Researcher: The target is a ribosomal-protein-alanine N-acetyltransferase from Chitinophaga: MHTDFYPFPSLSTNRLLLRELQLTDDVAIQALRSNADVNTYLERPAAIDLAAARQFITSTNNRFANAEGLYWVITTPSSSQLMGTICLWNYQPADGSVEIGYELMPKYQRQGFMQEAIAAVITFAFTRIQANVIKAEVDVSNQPSIKALQKHGFTEIPHQRLHEILHFELRNK

The starting nanobody, numbered sequentially along its chain, is: QVQLQESGGGLVQAGGSLRLSCAVSGIDFSAATMYWYRQAPGKQRELVAIIRFSKKPLYADSAKGRFTISRDNTKNTVYLQMDNLKPEDTAVYYCNARYDYMAYWGQGTQVTVSS

Modeller: All structures and binding effects discussed here are computed rather than measured.

Researcher: In the binder's CDR3, Arg98 rests against target Trp89 and forms salt bridges with Glu99 and Glu137. Does R98K weaken the interaction?

Modeller: No, the predicted interaction tightens, and this candidate becomes the parent sequence. Lysine keeps those contacts. Binder Tyr35 now meets target Glu137, while binder Lys55 leaves target Glu43. The slimmer cation may fit this acidic patch better.

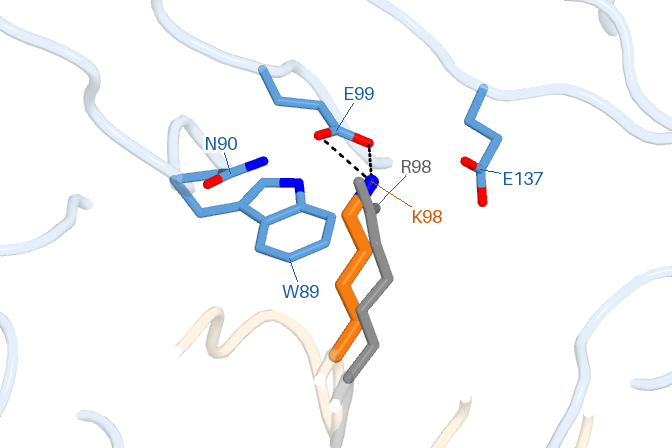
R98K beside target Trp89, Glu99 and Glu137, with the old side chain gray, the new one orange and target residues blue. Throughout, dashed lines are the polar contacts of just the one model drawn; a bond that most other predictions lack is treated as absent in the text.

Researcher: Binder Ile50 touches target Leu162, Ser54 hydrogen-bonds to target Glu43, and Asp100 contacts target Arg33 and Phe56. Do I50K, S54T and D100S make a better or worse binder?

Modeller: A worse one, by prediction. Lys50 pairs with target Glu43 and Glu137, but Thr54 loses steady contact, and Ser100 reduces the Arg33 salt bridge to a hydrogen bond. The losses may outweigh the new charge pairs.

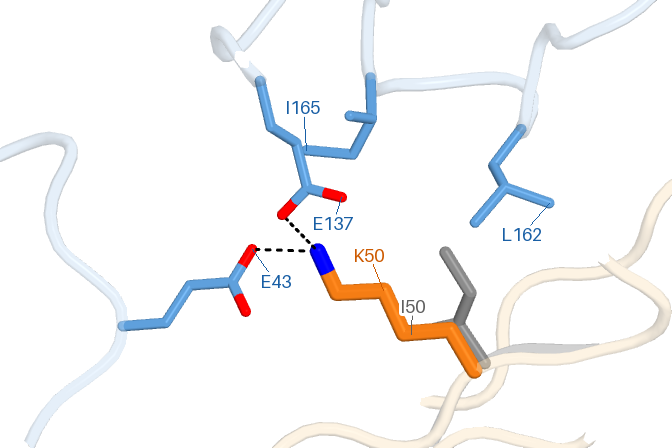
I50K with target Glu43, Glu137 and Leu162.

Researcher: Binder Tyr101 nestles among target Tyr71, Cys87, Trp89, Gly101 and Glu103, hydrogen-bonding to the last. Does Y101F weaken or strengthen binding?

Modeller: It weakens predicted binding. Phenylalanine keeps the hydrophobic neighbours and adds target Phe56, but loses Gly101 and Glu103. The missing hydroxyl probably anchors the ring to that glutamate.

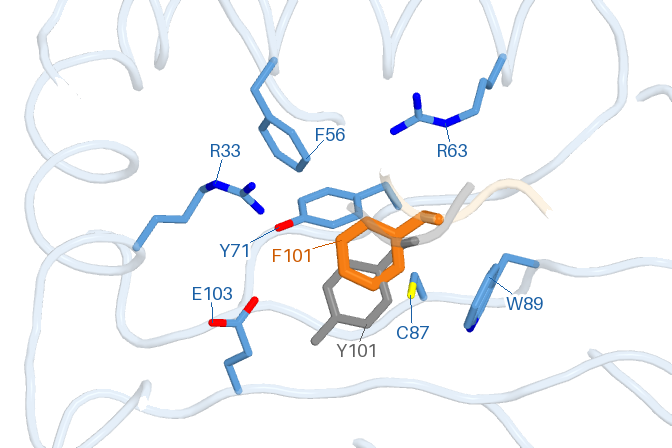
Y101F among target Phe56, Tyr71, Trp89 and Glu103.

Researcher: Assume K55D and L58G accompany Y101F. In CDR2, Lys55 pairs with target Asp139, and Leu58 lies against target Leu162, Glu164 and Ile165. Is binding predicted to drop?

Modeller: Yes, it is. Asp55 has no stable partner, Gly58 only grazes Leu162, and Phe101 again lacks its hydrogen bond. An acid near Asp139 and lost packing could both contribute, though Y101F is unfavorable even alone.

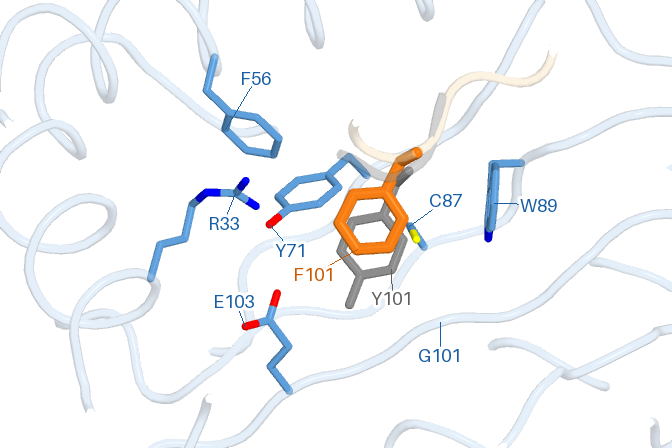
Y101F with target Tyr71, Cys87, Trp89 and Glu103.

Researcher: In CDR1, Ala31 touches target Pro45 and Ala32 has no lasting contact, while CDR3's Met102 leans on target Arg63. Do A31L, A32S and M102Q weaken the interaction?

Modeller: No, it tightens in the model, and all three enter the parent sequence. Leu31 stays on Pro45, Ser32 remains unengaged, and Gln102 keeps Arg63 while hydrogen-bonding to target Ser59. Binder Trp105 also reaches target Gln92. The added contacts may help, but no mutation can be credited individually.

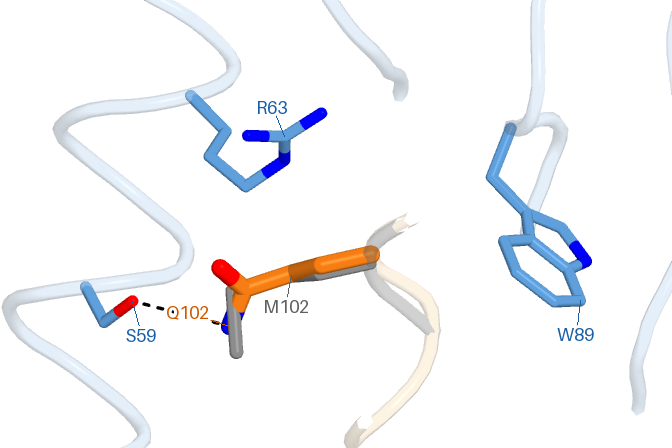
M102Q beside target Ser59 and Arg63.

Researcher: Binder Lys55 pairs with target Asp139, whereas Lys56 and Tyr99 have no steady partners. Do K55R, K56G and Y99R give a better or worse binder?

Modeller: A better predicted binder, so this is the new parent sequence. Arg55 retains the salt bridge, and Gly56 and Arg99 make no stable contact. Binder Lys98 loses target Glu137, and Gln102 loses its bond to target Ser59. The contacts don't explain the gain.

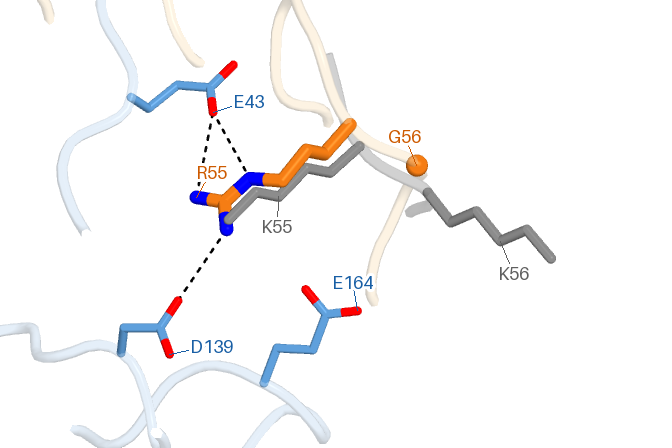
K55R and K56G near target Glu43, Asp139 and Glu164.

Researcher: Binder Leu31 sits against target Pro45. Does L31E weaken or strengthen binding?

Modeller: Neither; predicted binding is steady, and the parent sequence stays. Glutamate also reaches Pro45, which suggests this contact doesn't need a hydrophobic residue.

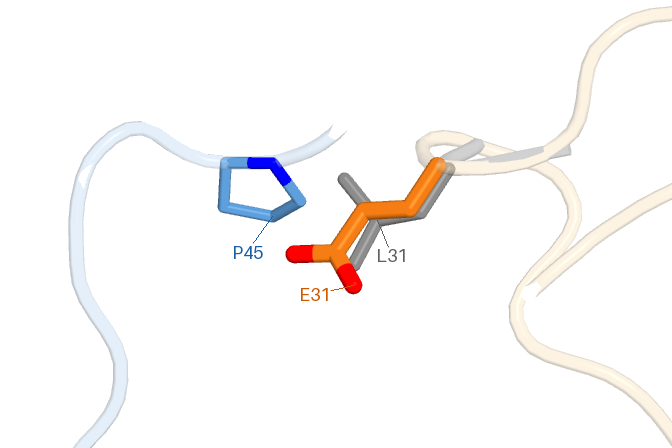
L31E beside target Pro45.

Researcher: Assume R55Y, Y59K and D100T. Binder Arg55 pairs with target Asp139, Tyr59 brushes target Leu162, and Asp100 contacts target Arg33 and Phe56. Is binding predicted to drop?

Modeller: Yes, sharply. Tyr55 and Lys59 hardly reach the target, and Thr100 touches Arg33 and Phe56 without a complementary charge. Losing the salt bridges at 55 and 100 together may be responsible, even though binder Arg52 picks up Asp139.

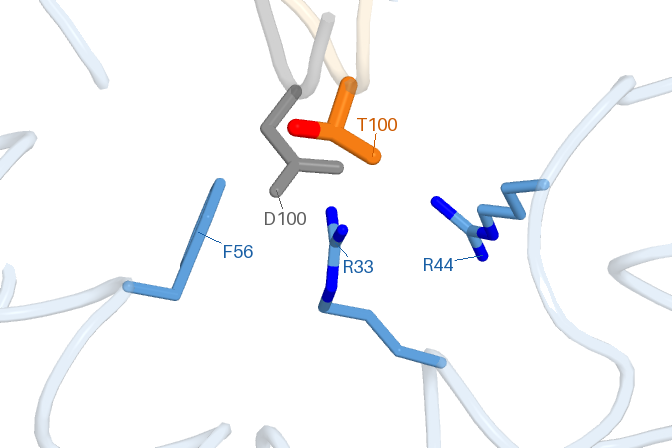
D100T with target Arg33, Arg44 and Phe56.

Researcher: Binder Phe53 covers target Glu43, Arg44 and Pro45. Tyr101 fills its pocket, its backbone bonded to target Arg63, which Gln102 also touches. Do F53Y, Y101P and Q102N weaken the interaction?

Modeller: Yes, greatly, in the prediction. Tyr53 and Asn102 gain hydrogen bonds to target Arg44 and Arg63 respectively, but Pro101 contacts only target Phe56 and Tyr71. Binder Asp100 also ends up near the like-charged target Glu103. The largely vacated pocket is a likely cause.

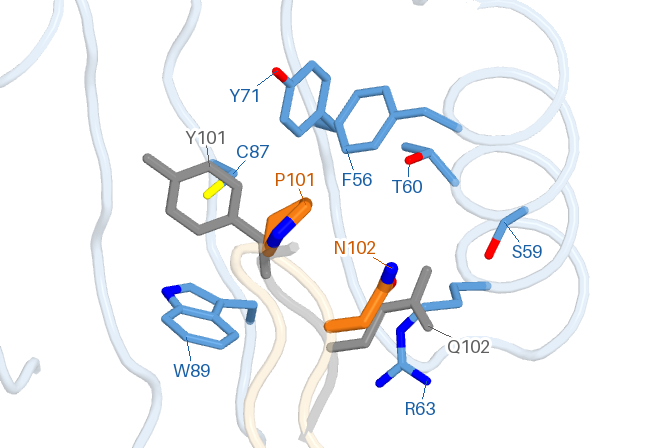
Y101P and Q102N with target Phe56, Arg63 and Tyr71.

Researcher: Binder Ser54 bonds to target Glu43 through both backbone and side chain. Does S54I make a better or worse binder?

Modeller: Neither; it is computed to be comparable and isn't kept. Isoleucine retains the backbone bond and lies against target Glu43 and Arg44, so packing may compensate for the hydroxyl.

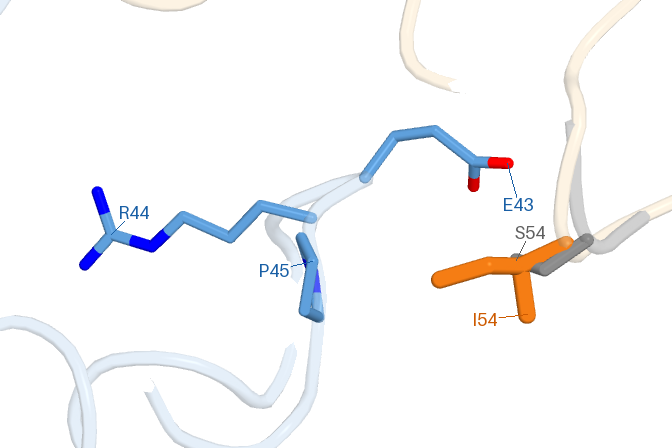
S54I beside target Glu43, Arg44 and Pro45.

Researcher: Binder Thr33 skims target Glu43, Asp100 pairs with target Arg33, and Tyr101 reaches target Glu103. Do T33K, D100M and Y101V weaken or strengthen binding?

Modeller: They weaken predicted binding severely. Lys33 gains a salt bridge with target Glu137, but Met100 keeps only target Phe56. Val101 touches target Phe56, Cys87 and Trp89 without hydrogen bonding. Hydrophobic contact apparently cannot replace these polar anchors in CDR3.

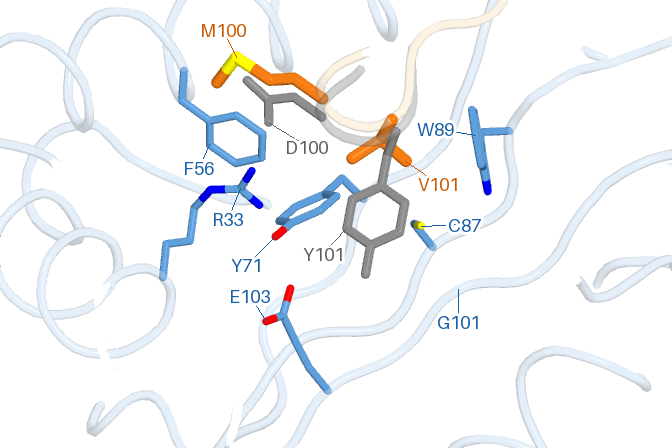
Y101V and D100M among target Arg33, Phe56, Trp89 and Glu103.

Researcher: Assume F53L, S54Y and L58I. Binder Phe53 and Ser54 engage the target's Glu43 loop, and Leu58 spans target Leu162, Glu164 and Ile165. Is binding predicted to drop?

Modeller: No, it is predicted to stay level, and the parent sequence is unchanged. Leu53 loses its packing, but Tyr54 settles against target Glu43 and Arg44, and both keep backbone bonds to Glu43. Ile58 still contacts Leu162 and Ile165. One ring may be standing in for the other.

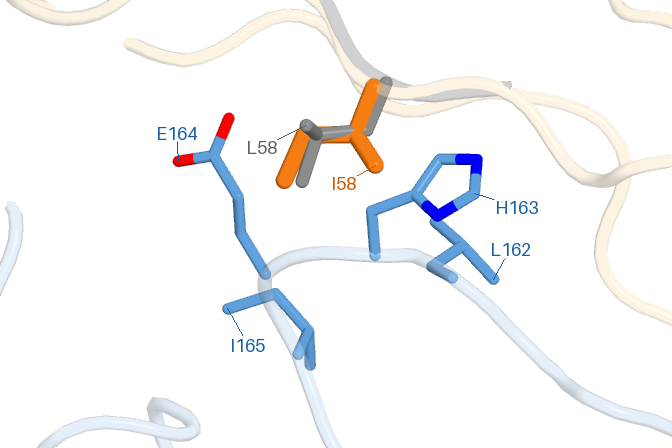
L58I with target Leu162, Glu164 and Ile165.

Researcher: Binder Ser54 bonds to target Glu43, Arg55 pairs with target Asp139, and Ala103 tucks against target Trp89 and Asn90. Do S54H, R55M and A103T weaken the interaction?

Modeller: Yes, the modelled interaction is much weaker. His54 and Met55 merely touch target Glu43 and Glu164 respectively. Thr103 trades its packing for a backbone bond to target Arg63, while binder Tyr35 and Trp105 lose hydrogen bonds to target Glu137 and Asn90. The branched threonine may displace CDR3, though its effect isn't isolated.

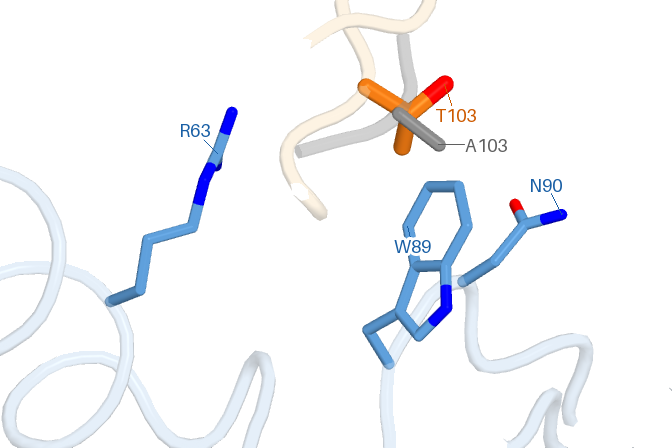
A103T near target Arg63, Trp89 and Asn90.

Researcher: With binder Arg55 paired to target Asp139, does R55K alone make a better or worse binder?

Modeller: Neither; the prediction is comparable, so arginine stays. Lys55 loses the salt bridge and bonds to target Glu43 through its backbone. That particular bridge therefore seems dispensable, at least with the positive charge retained.

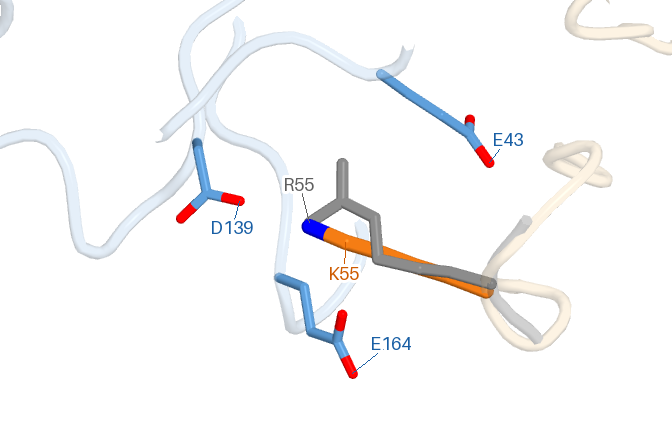
R55K near target Glu43, Asp139 and Glu164.

Researcher: Binder Tyr35 hydrogen-bonds to target Glu137, Arg52 touches target Glu43 and pairs with Glu164, and Leu58 covers target Leu162 and Ile165. Do Y35K, R52Y and L58R weaken or strengthen binding?

Modeller: They weaken it substantially in the model. Lys35 pairs with Glu137 and Tyr52 keeps only Glu43. Arg58 takes over the Glu164 salt bridge but leaves Leu162 and Ile165. Extra charge pairs may be poor compensation for that nonpolar packing.

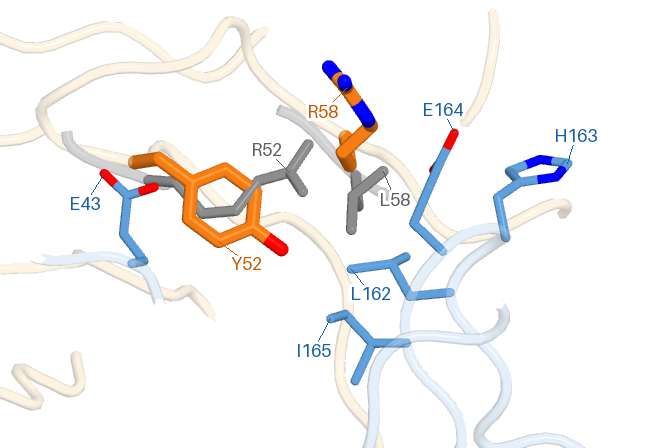
L58R and R52Y with target Glu43, Leu162, Glu164 and Ile165.

Researcher: Assume Y101L, replacing the binder ring that lies against target Trp89 and bonds to Glu103. Is binding predicted to drop?

Modeller: Yes, a drop is predicted. Leucine keeps target Tyr71, Cys87, Trp89 and the backbone bond to Arg63, but misses Gly101 and Glu103. As with phenylalanine, the absent hydroxyl probably matters.

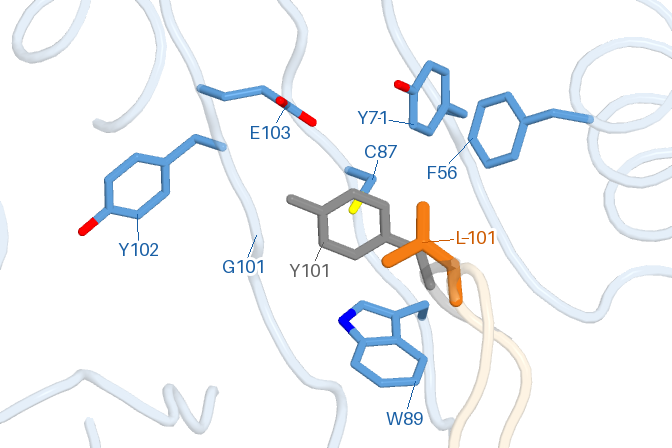
Y101L among target Tyr71, Cys87, Trp89 and Glu103.

Researcher: Binder Asp28 has no steady contact, Lys98 meets target Trp89 and Glu99, and Gln102 touches target Arg63. Do D28I, K98P and Q102T weaken the interaction?

Modeller: Yes, it is predicted to be far weaker. No reliable bound arrangement emerges, so the new contacts are unknown. Proline removes the charge at 98 and could distort CDR3, but that is conjecture.

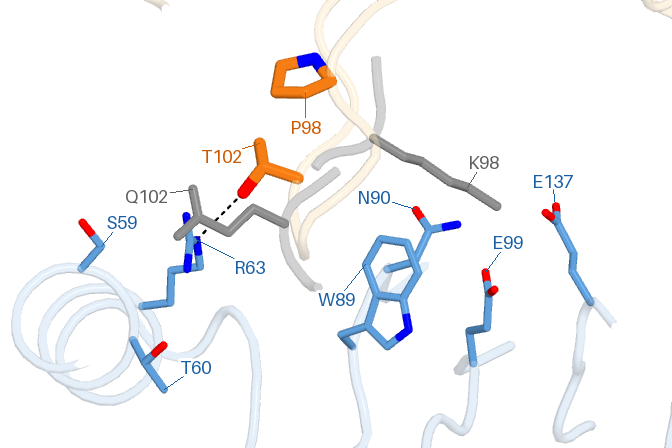
Q102T and K98P with target Arg63, Trp89 and Glu99.

Researcher: Binder Leu31 touches target Pro45, Ser54 bonds to target Glu43, and Tyr101 to target Glu103. Do L31E, S54R and Y101F give a better or worse binder?

Modeller: A worse predicted binder. Glu31 scarcely reaches Pro45, while Arg54 bonds to the backbone of target Leu42 and Arg44. Phe101 preserves the pocket packing but loses the hydrogen bonds to target Glu103 and Arg63, a plausible cause given the earlier Y101F result.

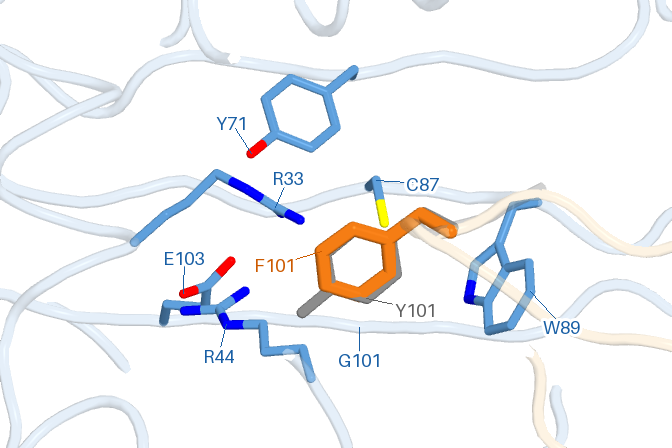
Y101F with target Tyr71, Trp89, Gly101 and Glu103.

Researcher: Which candidate is best overall?

Modeller: The one carrying A31L, A32S, K55R, K56G, R98K, Y99R and M102Q. It has a confidently modelled interface and is predicted to bind far better than the start.

Its sequence is: QVQLQESGGGLVQAGGSLRLSCAVSGIDFSLSTMYWYRQAPGKQRELVAIIRFSRGPLYADSAKGRFTISRDNTKNTVYLQMDNLKPEDTAVYYCNAKRDYQAYWGQGTQVTVSS

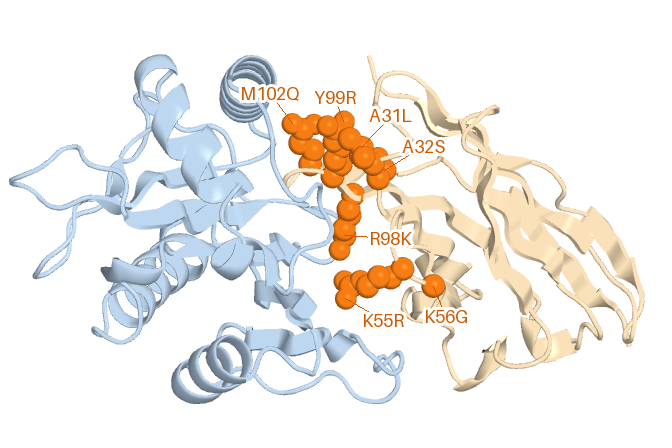
The final complex, with the target pale blue, the binder pale orange and side chains that differ from the start as orange spheres.

Researcher: What does this target want from a binder?

Modeller: The predictions most clearly favor tyrosine at binder position 101, with its ring among target Tyr71, Cys87 and Trp89 and its hydroxyl on Glu103. They also favor lysine over arginine at 98, facing target Glu99.

Evidence from combined mutations points to aspartate at 100 for target Arg33, a small residue at 103, and leucine or isoleucine at 58 for target Leu162 and Ile165. It also supports keeping binder Tyr35 on target Glu137, with Arg52 and a cation at 55 near target Glu164 and Asp139. Binder positions 31 and 54 allow some variety, although tolerated changes at 53 and 54 all preserve backbone bonding to target Glu43.

The predictions argue against replacing Tyr101, putting proline at 98 or 101, or giving up established packing and polar anchors for extra salt bridges elsewhere.